Side-chain requirements for a nanobody against a SiaC family domain

The target was a SiaC family regulatory phosphoprotein domain-containing protein from Ekhidna, possibly one domain of it, with this sequence: MSENEDVIPSVRFNPSTGLLKIEGRSAMRDVQDFYLPIIEQVKNTTVPTFIVEIKLEHFDTGTMKCLFLLMKELKEKQAMGAMIMVRWFSEAGDEDHRELGEDLESRSDLKFNYVSK

The binder was a nanobody (VHH), which began as: QVQLVETGGGSVQAGDSLTLSCAASERIEDFDWVGWYRQVPGKEREPVAALLVEEGITNYADSVEGRFTISRDNAKNTMYLRMSSLKPEDTAVYYCAAFRGSVTGAGFPYWGQGTQVTVSS

Modelled complex:
């Protein structure tokens, strides 16, 4: 039993353009219940390119696993002909946060663009 | 009926630059995405460059990143592909494309007729 308060991010997906924005803080117990429907929306969308903006100031290990599942779906879209760009946002000087993005990029074999403040 | 007309193709030498133009019969602002594709005979059409119209964000295939630039002139209803440092591997028919998406996730691209670009060694 957990008394921890879930913190959920803002997620906006435009299926007409393929633009997905995930921003805020992400720490929750039932993390797959939150992210799997978003991943399913991406799976059901056919667009020439997907641009995924990840602006997570804080996220937990469960979120990281779900982000990897999202990257796998995007890799399937790339195999079907879409262009994929993941924009990873981090604060300037926060090298640990940037390294999490680089790890995800390496494991997913997708193109990431790193954006810092 | 949306019409897209490409111009500017031709034969050039490796290392040269070439700019393709695509005139649209409707305003560029009325599309969700505009872009360029290319096709080598016997292969599937592949994306080259895309521009998310409202946001102004661009995306490029890895093979052309840093060499090609998509742009537009809304007043002329025209988009462009500036190609620099051309390689023989860039030889293809280039297609202008415009895309209007659907909330159900199934949109229809509009295509130009294509223009040949040939890059000799």
């Amino acid at each position: 039993m957990s008394e921890n308060e879930d913190v959920i991010p803002s997620v906006r997906f435009n299926p007409s353009t393929g633009l997905l924005k995930i921003e805020g803080r992400s720490a929750m117990r039932d993390v797959q219940d939150f992210y799997l429907p978003i991943i399913e929306q991406v799976k059901n969308t056919t667009v020439p390119t997907f641009i995924v903006e990840i602006k997570l100031e804080h996220f937990d290990t469960g979120t990281m696993k779900c982000l990897f599942l999202l990257m796998k779906e995007l890799k399937e879209k790339q195999a079907m002909g879409a262009m994929i760009m993941v924009r990873w946002f981090s604060e300037a000087g926060d090298e640990d946060h940037r390294e999490l993005g680089e790890d995800l990029e390496s494991r997913s074999d997708l193109k990431f663009n790193y954006v810092s403040k | 009926q949306v019409q897209l007309v490409e111009t500017g193709g031709g034969s050039v030498q490796a290392g040269d630059s070439l700019t393709l133009s695509c005139a649209a019969s409707e305003r560029i602002e009325d599309f969700d995405w505009v872009g360029w594709y290319r096709q080598v005979p016997g292969k599937e059409r592949e994306p080259v460059a895309a521009l998310l119209v409202e946001e102004g964000i661009t995306n490029y295939a890895d093979s052309v990143e840093g060499r090609f630039t998509i742009s537009r002139d809304n007043a002329k209803n025209t988009m462009y592909l500036r190609m620099s440092s051309l390689k023989p591997e860039d030889t293809a028919v280039y297609y202008c494309a415009a895309f209007r998406g659907s909330v159900t996730g199934a949109g229809f691209p509009y295509w130009g007729q294509g223009t040949q670009v040939t890059v000799s060694s």

The site comprised target strand residues, including L19, T49, I51, M83 and M85, and adjoining loop residues such as T17 and T46 to P48. In the starting complex, the nanobody's CDR1 lay against target T17, P48 and T49, its CDR2 covered the strands, and its CDR3 met T46 to P48. Framework P47 touched target M83, and framework E65 formed a salt bridge with target K111.

All structures and binding outcomes described here were predicted by computer, and none was measured. Residues are numbered sequentially along each chain, without an antibody numbering scheme. Every mutation was in the nanobody, and each step was compared with the parent sequence, the best design up to that point.

1. N59->W, in CDR2, was predicted to improve binding. The asparagine had rested against target M83 and M85; tryptophan kept that contact and added a hydrogen bond to the backbone of target I84. An indole suits such a surface, since it offers methionines a broad nonpolar face while retaining a hydrogen-bond donor. Binder W33 and A50 also came against target M83, although W33 lost its packing with T49. The variant became the parent sequence.

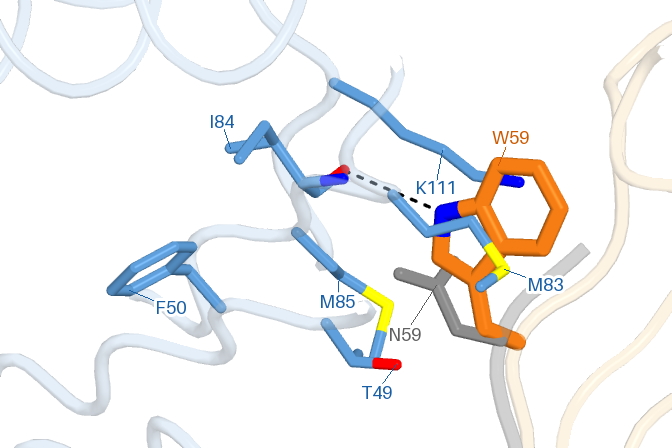
N59->W is shown near target M83, I84 and M85, with the old side chain in gray, the new one in orange and target residues in blue. The close-ups each come from a single predicted structure, whose polar contacts are dashed; the text goes by what most predictions agree on, which may be fewer bonds.

2. D32->G/G101->V left predicted binding essentially unchanged. In CDR1, glycine gave up the aspartate's contact with target S16 and only grazed T17. In CDR3, valine settled against target S16, which G101 had scarcely reached. The loss and gain may have cancelled, or neither may have mattered much. The parent sequence was retained.

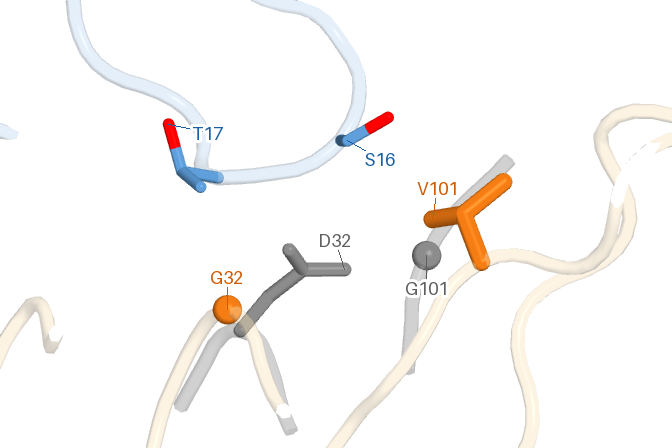
D32->G and G101->V are shown beside target S16 and T17.

3. L52->M/F99->V/S102->T was strongly disfavored by the calculation and was dropped. No reliable complex emerged, so only the former contacts could be examined. L52 in CDR2 had lain on target T49 and I51; in CDR3, F99 had covered target V47 and P48, and S102 had made a backbone hydrogen bond to S16. Shrinking the aromatic ring or exchanging leucine for flexible methionine could have loosened the nonpolar fit, but the mutations were not tested separately.

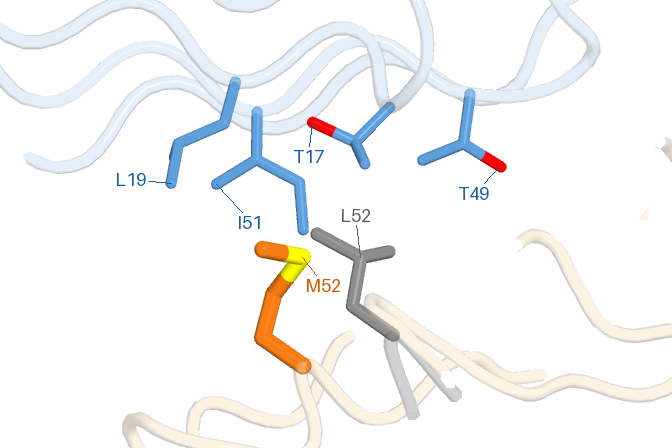
L52->M is shown with target T17, L19, T49 and I51.

4. With W33->V/I57->L/A106->Y, the nanobody was much more likely to bind, by the model. W33 in CDR1 had touched target P48 and M83 and hydrogen-bonded to T49, whereas the smaller valine sat against T17 and P48. Leucine 57 in CDR2 preserved the contact with target L19 and I51, and tyrosine 106 in CDR3, like the alanine, only brushed target T46. The clearest change in contacts was thus at position 33, where relief of crowding was a plausible but unisolated cause. All three mutations were carried forward.

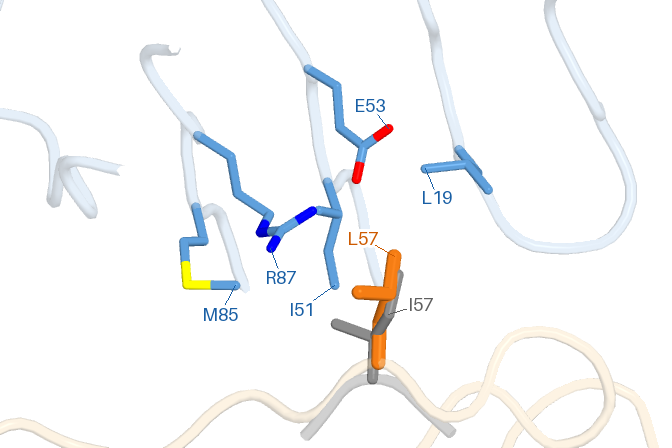
I57->L is shown among target L19, I51, E53, M85 and R87.

5. The calculation was indifferent to S102->G. In this parent sequence the CDR3 serine had no persistent contact with the target, and neither did glycine, so its hydroxyl appeared dispensable. The mutation was not kept.

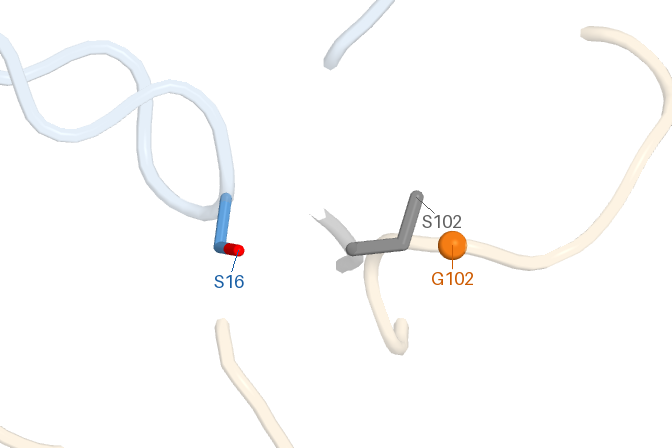
S102->G is shown near target S16.

6. L57->I, which restored the original CDR2 residue, made no appreciable difference to predicted binding. Leucine had touched target L19 and I51, while isoleucine retained L19 alone. Either branched hydrocarbon evidently served on this nonpolar patch, which suggested that position 57 contributed little to the gain in step 4. Leucine stayed.

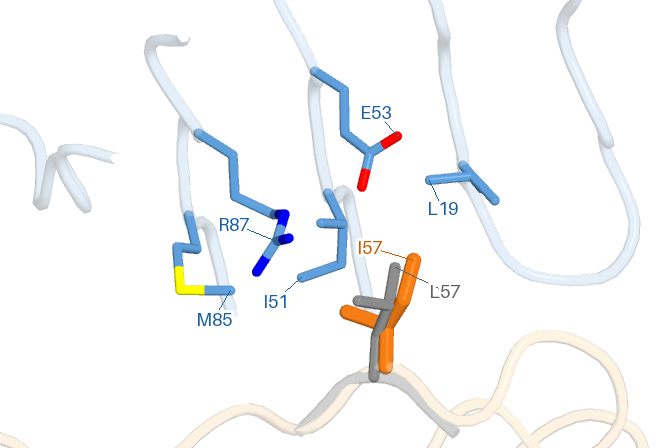
L57->I is shown with target L19, I51 and R87.

7. D32->P/V103->S was favored by the calculation. Proline in CDR1 lay against target S16 as aspartate had, and serine in CDR3 just reached target T46, where valine had made no lasting contact. The larger change occurred at binder Y106, which now nestled against target F50 and A82. Proline may have stiffened CDR1, or serine may have let CDR3 settle differently, but neither could be credited alone. Both entered the parent sequence.

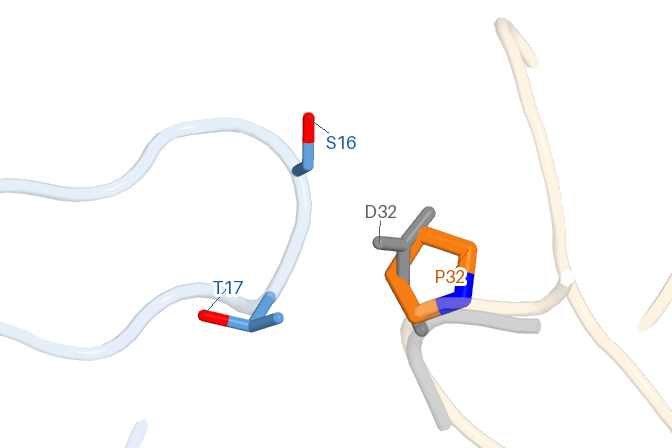
D32->P is shown beside target S16 and T17.

8. Predicted binding held steady with T58->D/G105->D. Position 58 in CDR2 remained at the fringe of target I51 and M85, and position 105 in CDR3 at the fringe of target T46. The added carboxylates found no partners and presumably stayed in solvent, where a charge costs little. Neither was adopted.

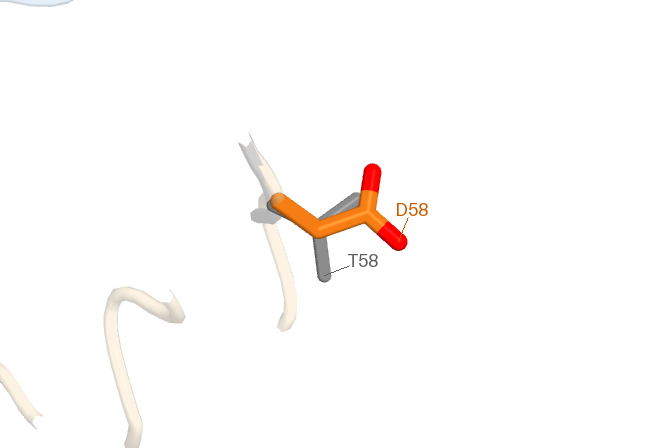
T58->D is shown, with no target residue close enough to be drawn.

9. A50->L/S103->D/F108->G was predicted to impair binding severely, and the model could not place the variant with confidence. A50 in CDR2 had sat against target M83; in CDR3, F108 had covered target P48 and M83, and S103 had skimmed T46. Leucine may have crowded the methionine while glycine removed its aromatic neighbor, although a contribution from the new charge could not be excluded. The variant was discarded.

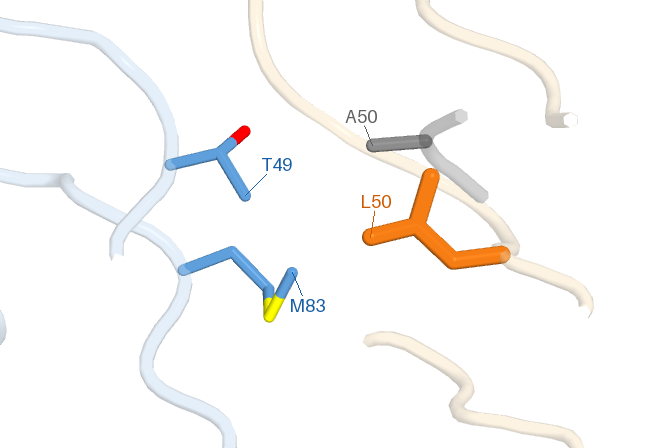
A50->L is shown with target T49 and M83.

10. V33->I was neither favored nor disfavored by the calculation. Isoleucine kept the valine's contacts with target T17 and P48 and extended to T49. This CDR1 position therefore seemed to have room for a slightly larger aliphatic group, without any reward for filling it. Valine was retained.

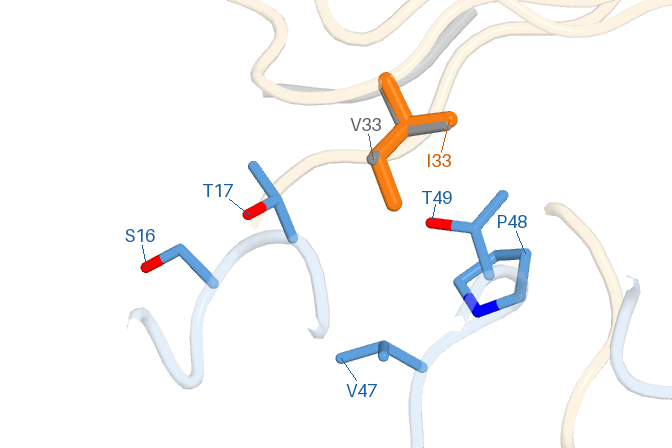
V33->I is shown against target T17, P48 and T49.

11. After T58->V, the nanobody was about as likely to bind as before, by the model. Exchanging a hydroxyl for a methyl left this CDR2 residue in the same marginal contact with target I51 and M85. Together with step 8, this suggested a position too peripheral for polarity to matter. The parent sequence stood.

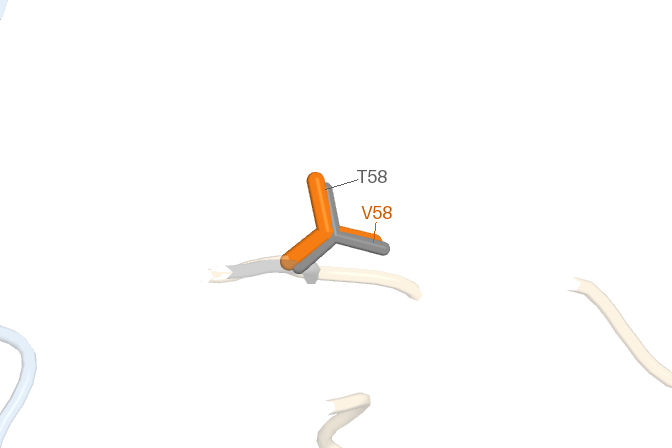
T58->V is shown without target residues, none being near enough to draw.

12. G107->R had no clear effect on predicted binding. The CDR3 glycine had grazed target P48, whereas arginine made no sustained contact and probably pointed into solvent. Binder V33 also lost its contact with target P48, at no evident cost. The mutation was set aside.

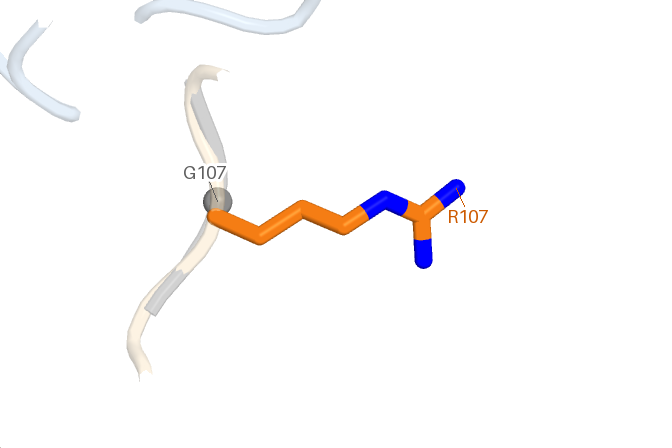
G107->R is shown, with no target residue within drawing range.

13. L57->N/T58->D/Y106->M made the nanobody far less likely to bind, by the model. L57 had lain against target L19, I51 and R87, and asparagine traded this for a hydrogen bond to E53. Y106 had spread across target T46, F50, K77, M80 and A82, hydrogen-bonding to K77, whereas methionine kept only T46. Position 58 stayed marginal, and binder W59 gained contact with target M85. Since T58->D had been tolerated in step 8, lost nonpolar packing at 57, 106 or both was the likelier cause. None of the mutations was kept.

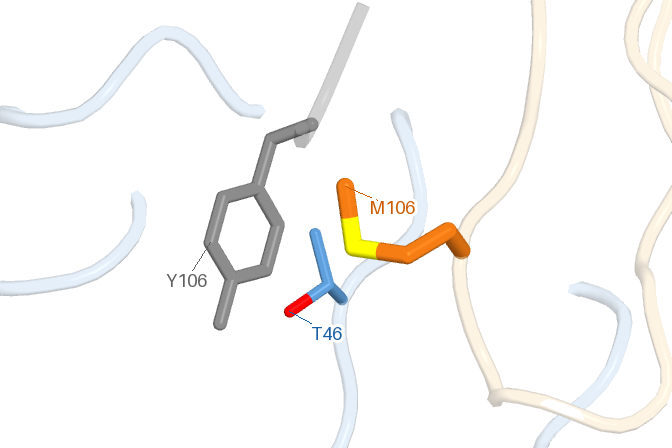
Y106->M is shown near target T46, with the old binder laid onto the new pose.

14. The calculation heavily disfavored P32->N/W59->N, and the parent sequence was kept. Position 32 still touched target S16. N59 hydrogen-bonded to target T49, K111 and the M83 backbone and touched M85, but the tryptophan's packing with M83 and its bond to the I84 backbone were gone. Nearby, binder A50 shifted from target M83 to T49, binder L52 left T49, and binder D62 lost its salt bridge to K111, while binder S102 gained a backbone hydrogen bond to target S16. In agreement with step 1, extra polar bonds seemed a poor substitute for the indole, though losing the proline may also have counted.

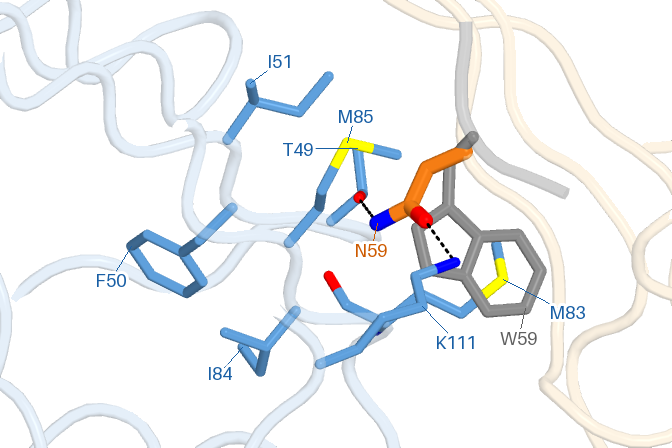
W59->N is shown among target T49, M83, I84, M85 and K111.

15. F99->Y/Y106->G, both in CDR3, produced little change in predicted binding. Tyrosine 99 covered target V47 and P48 as phenylalanine had. Glycine 106 surrendered the contacts with target F50, K77, M80 and A82, including the hydrogen bond, and only brushed T46 and V47. The contacts did not explain why so large a loss was tolerated. Unless Y99 compensated, Y106 mattered less than its footprint implied, which shifted suspicion in step 13 toward position 57. The variant was not adopted.

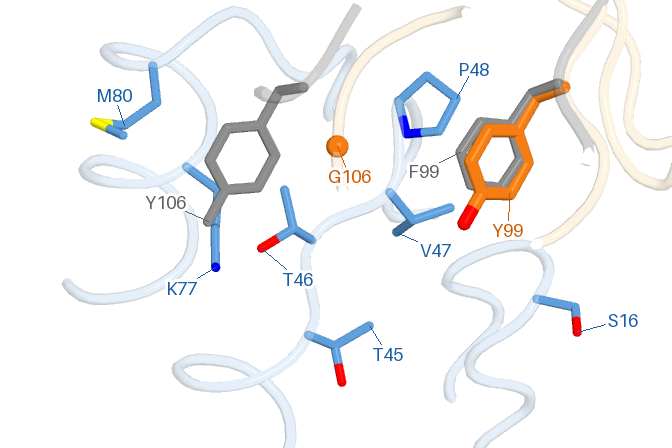
Y106->G and F99->Y are shown with target T46, V47, P48, K77 and M80.

16. A large impairment of binding was predicted for V33->W/Y106->V, which was rejected. Tryptophan exchanged the valine's contact with target T17 for M83 and a hydrogen bond to T49, while still touching P48. Valine 106 barely reached target T46. Binder G105 gained a backbone hydrogen bond with target T46, but binder F108 lost its hold on P48 and M83. Read with steps 4 and 15, this suggested that a bulky residue at 33 competed with F108 for the same surface, although valine at 106 could also have been unfavorable.

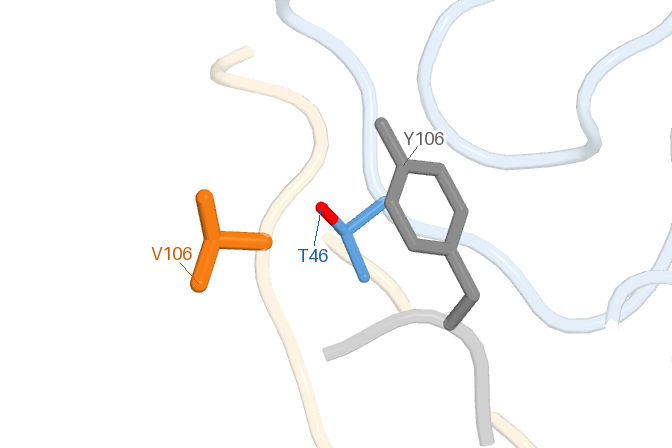
Y106->V is shown near target T46, with the old binder superimposed on the new pose.

17. With L57->V/F99->P/Y106->P, the model rated binding much less likely and gave no dependable pose. The mutations shortened the residue facing target L19, I51 and R87, removed the ring over V47 and P48, and removed the tyrosine beside K77 and M80. The prolines may also have distorted CDR3, since proline restricts the backbone and lacks an amide hydrogen. The separate effects were unresolved, and the parent sequence remained.

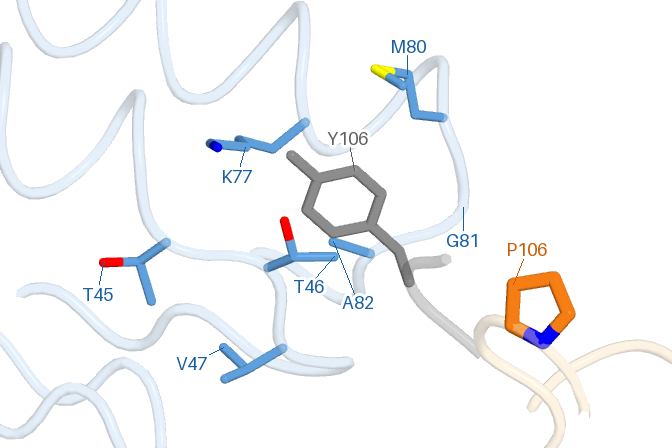
Y106->P is shown with target T46, K77, M80 and A82, the variant being laid onto the earlier design's pose.

The best design was the one reached in step 7, carrying D32->P/W33->V/I57->L/N59->W/V103->S/A106->Y. It had a confidently modelled interface and was predicted to be far more likely to bind than the starting nanobody. Its sequence was: QVQLVETGGGSVQAGDSLTLSCAASERIEDFPVVGWYRQVPGKEREPVAALLVEEGLTWYADSVEGRFTISRDNAKNTMYLRMSSLKPEDTAVYYCAAFRGSSTGYGFPYWGQGTQVTVSS

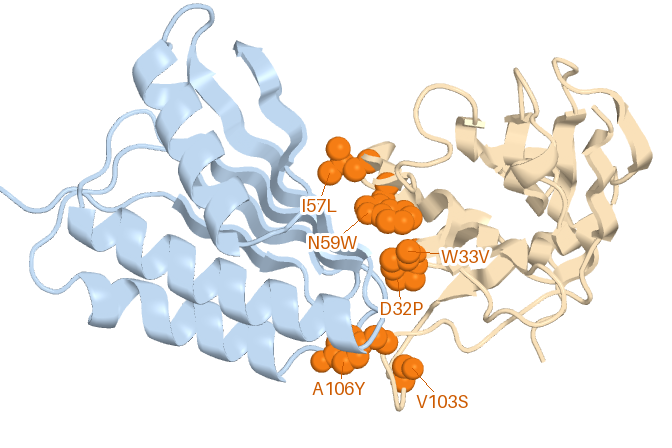
The final complex is shown with the target in pale blue, the binder in pale orange and the side chains that differ from the start as orange spheres.

Overall, the predictions favored nonpolar coverage of the target's strands and the V47–P48 loop. The best-isolated preference was for tryptophan at binder position 59, lying against target M83 and hydrogen-bonding to the I84 backbone. Leucine or isoleucine at 57 suited target L19 and I51, and valine or isoleucine at 33 suited T17 and P48. Evidence from combined mutations supported keeping an aromatic ring at 99 over target V47 and P48, phenylalanine at 108 over P48 and M83, a small residue at 50 beside M83, and leucine at 52 against T49 and I51. Binder D62 and E65 supplied salt bridges to target K111, though neither was varied.

At the margins, the calculation favored P32 and S103 as a pair, did not appear to require tyrosine at 106, and tolerated the substitutions tried at 58, 101, 105 and 107, as well as glycine at 102. The predictions argued against asparagine at 59 and, less directly, against tryptophan at 33, a polar residue at 57, loss of the rings at 99 or 108, and prolines at 99 and 106. Where new hydrogen bonds came at the expense of nonpolar packing, they did not rescue predicted binding.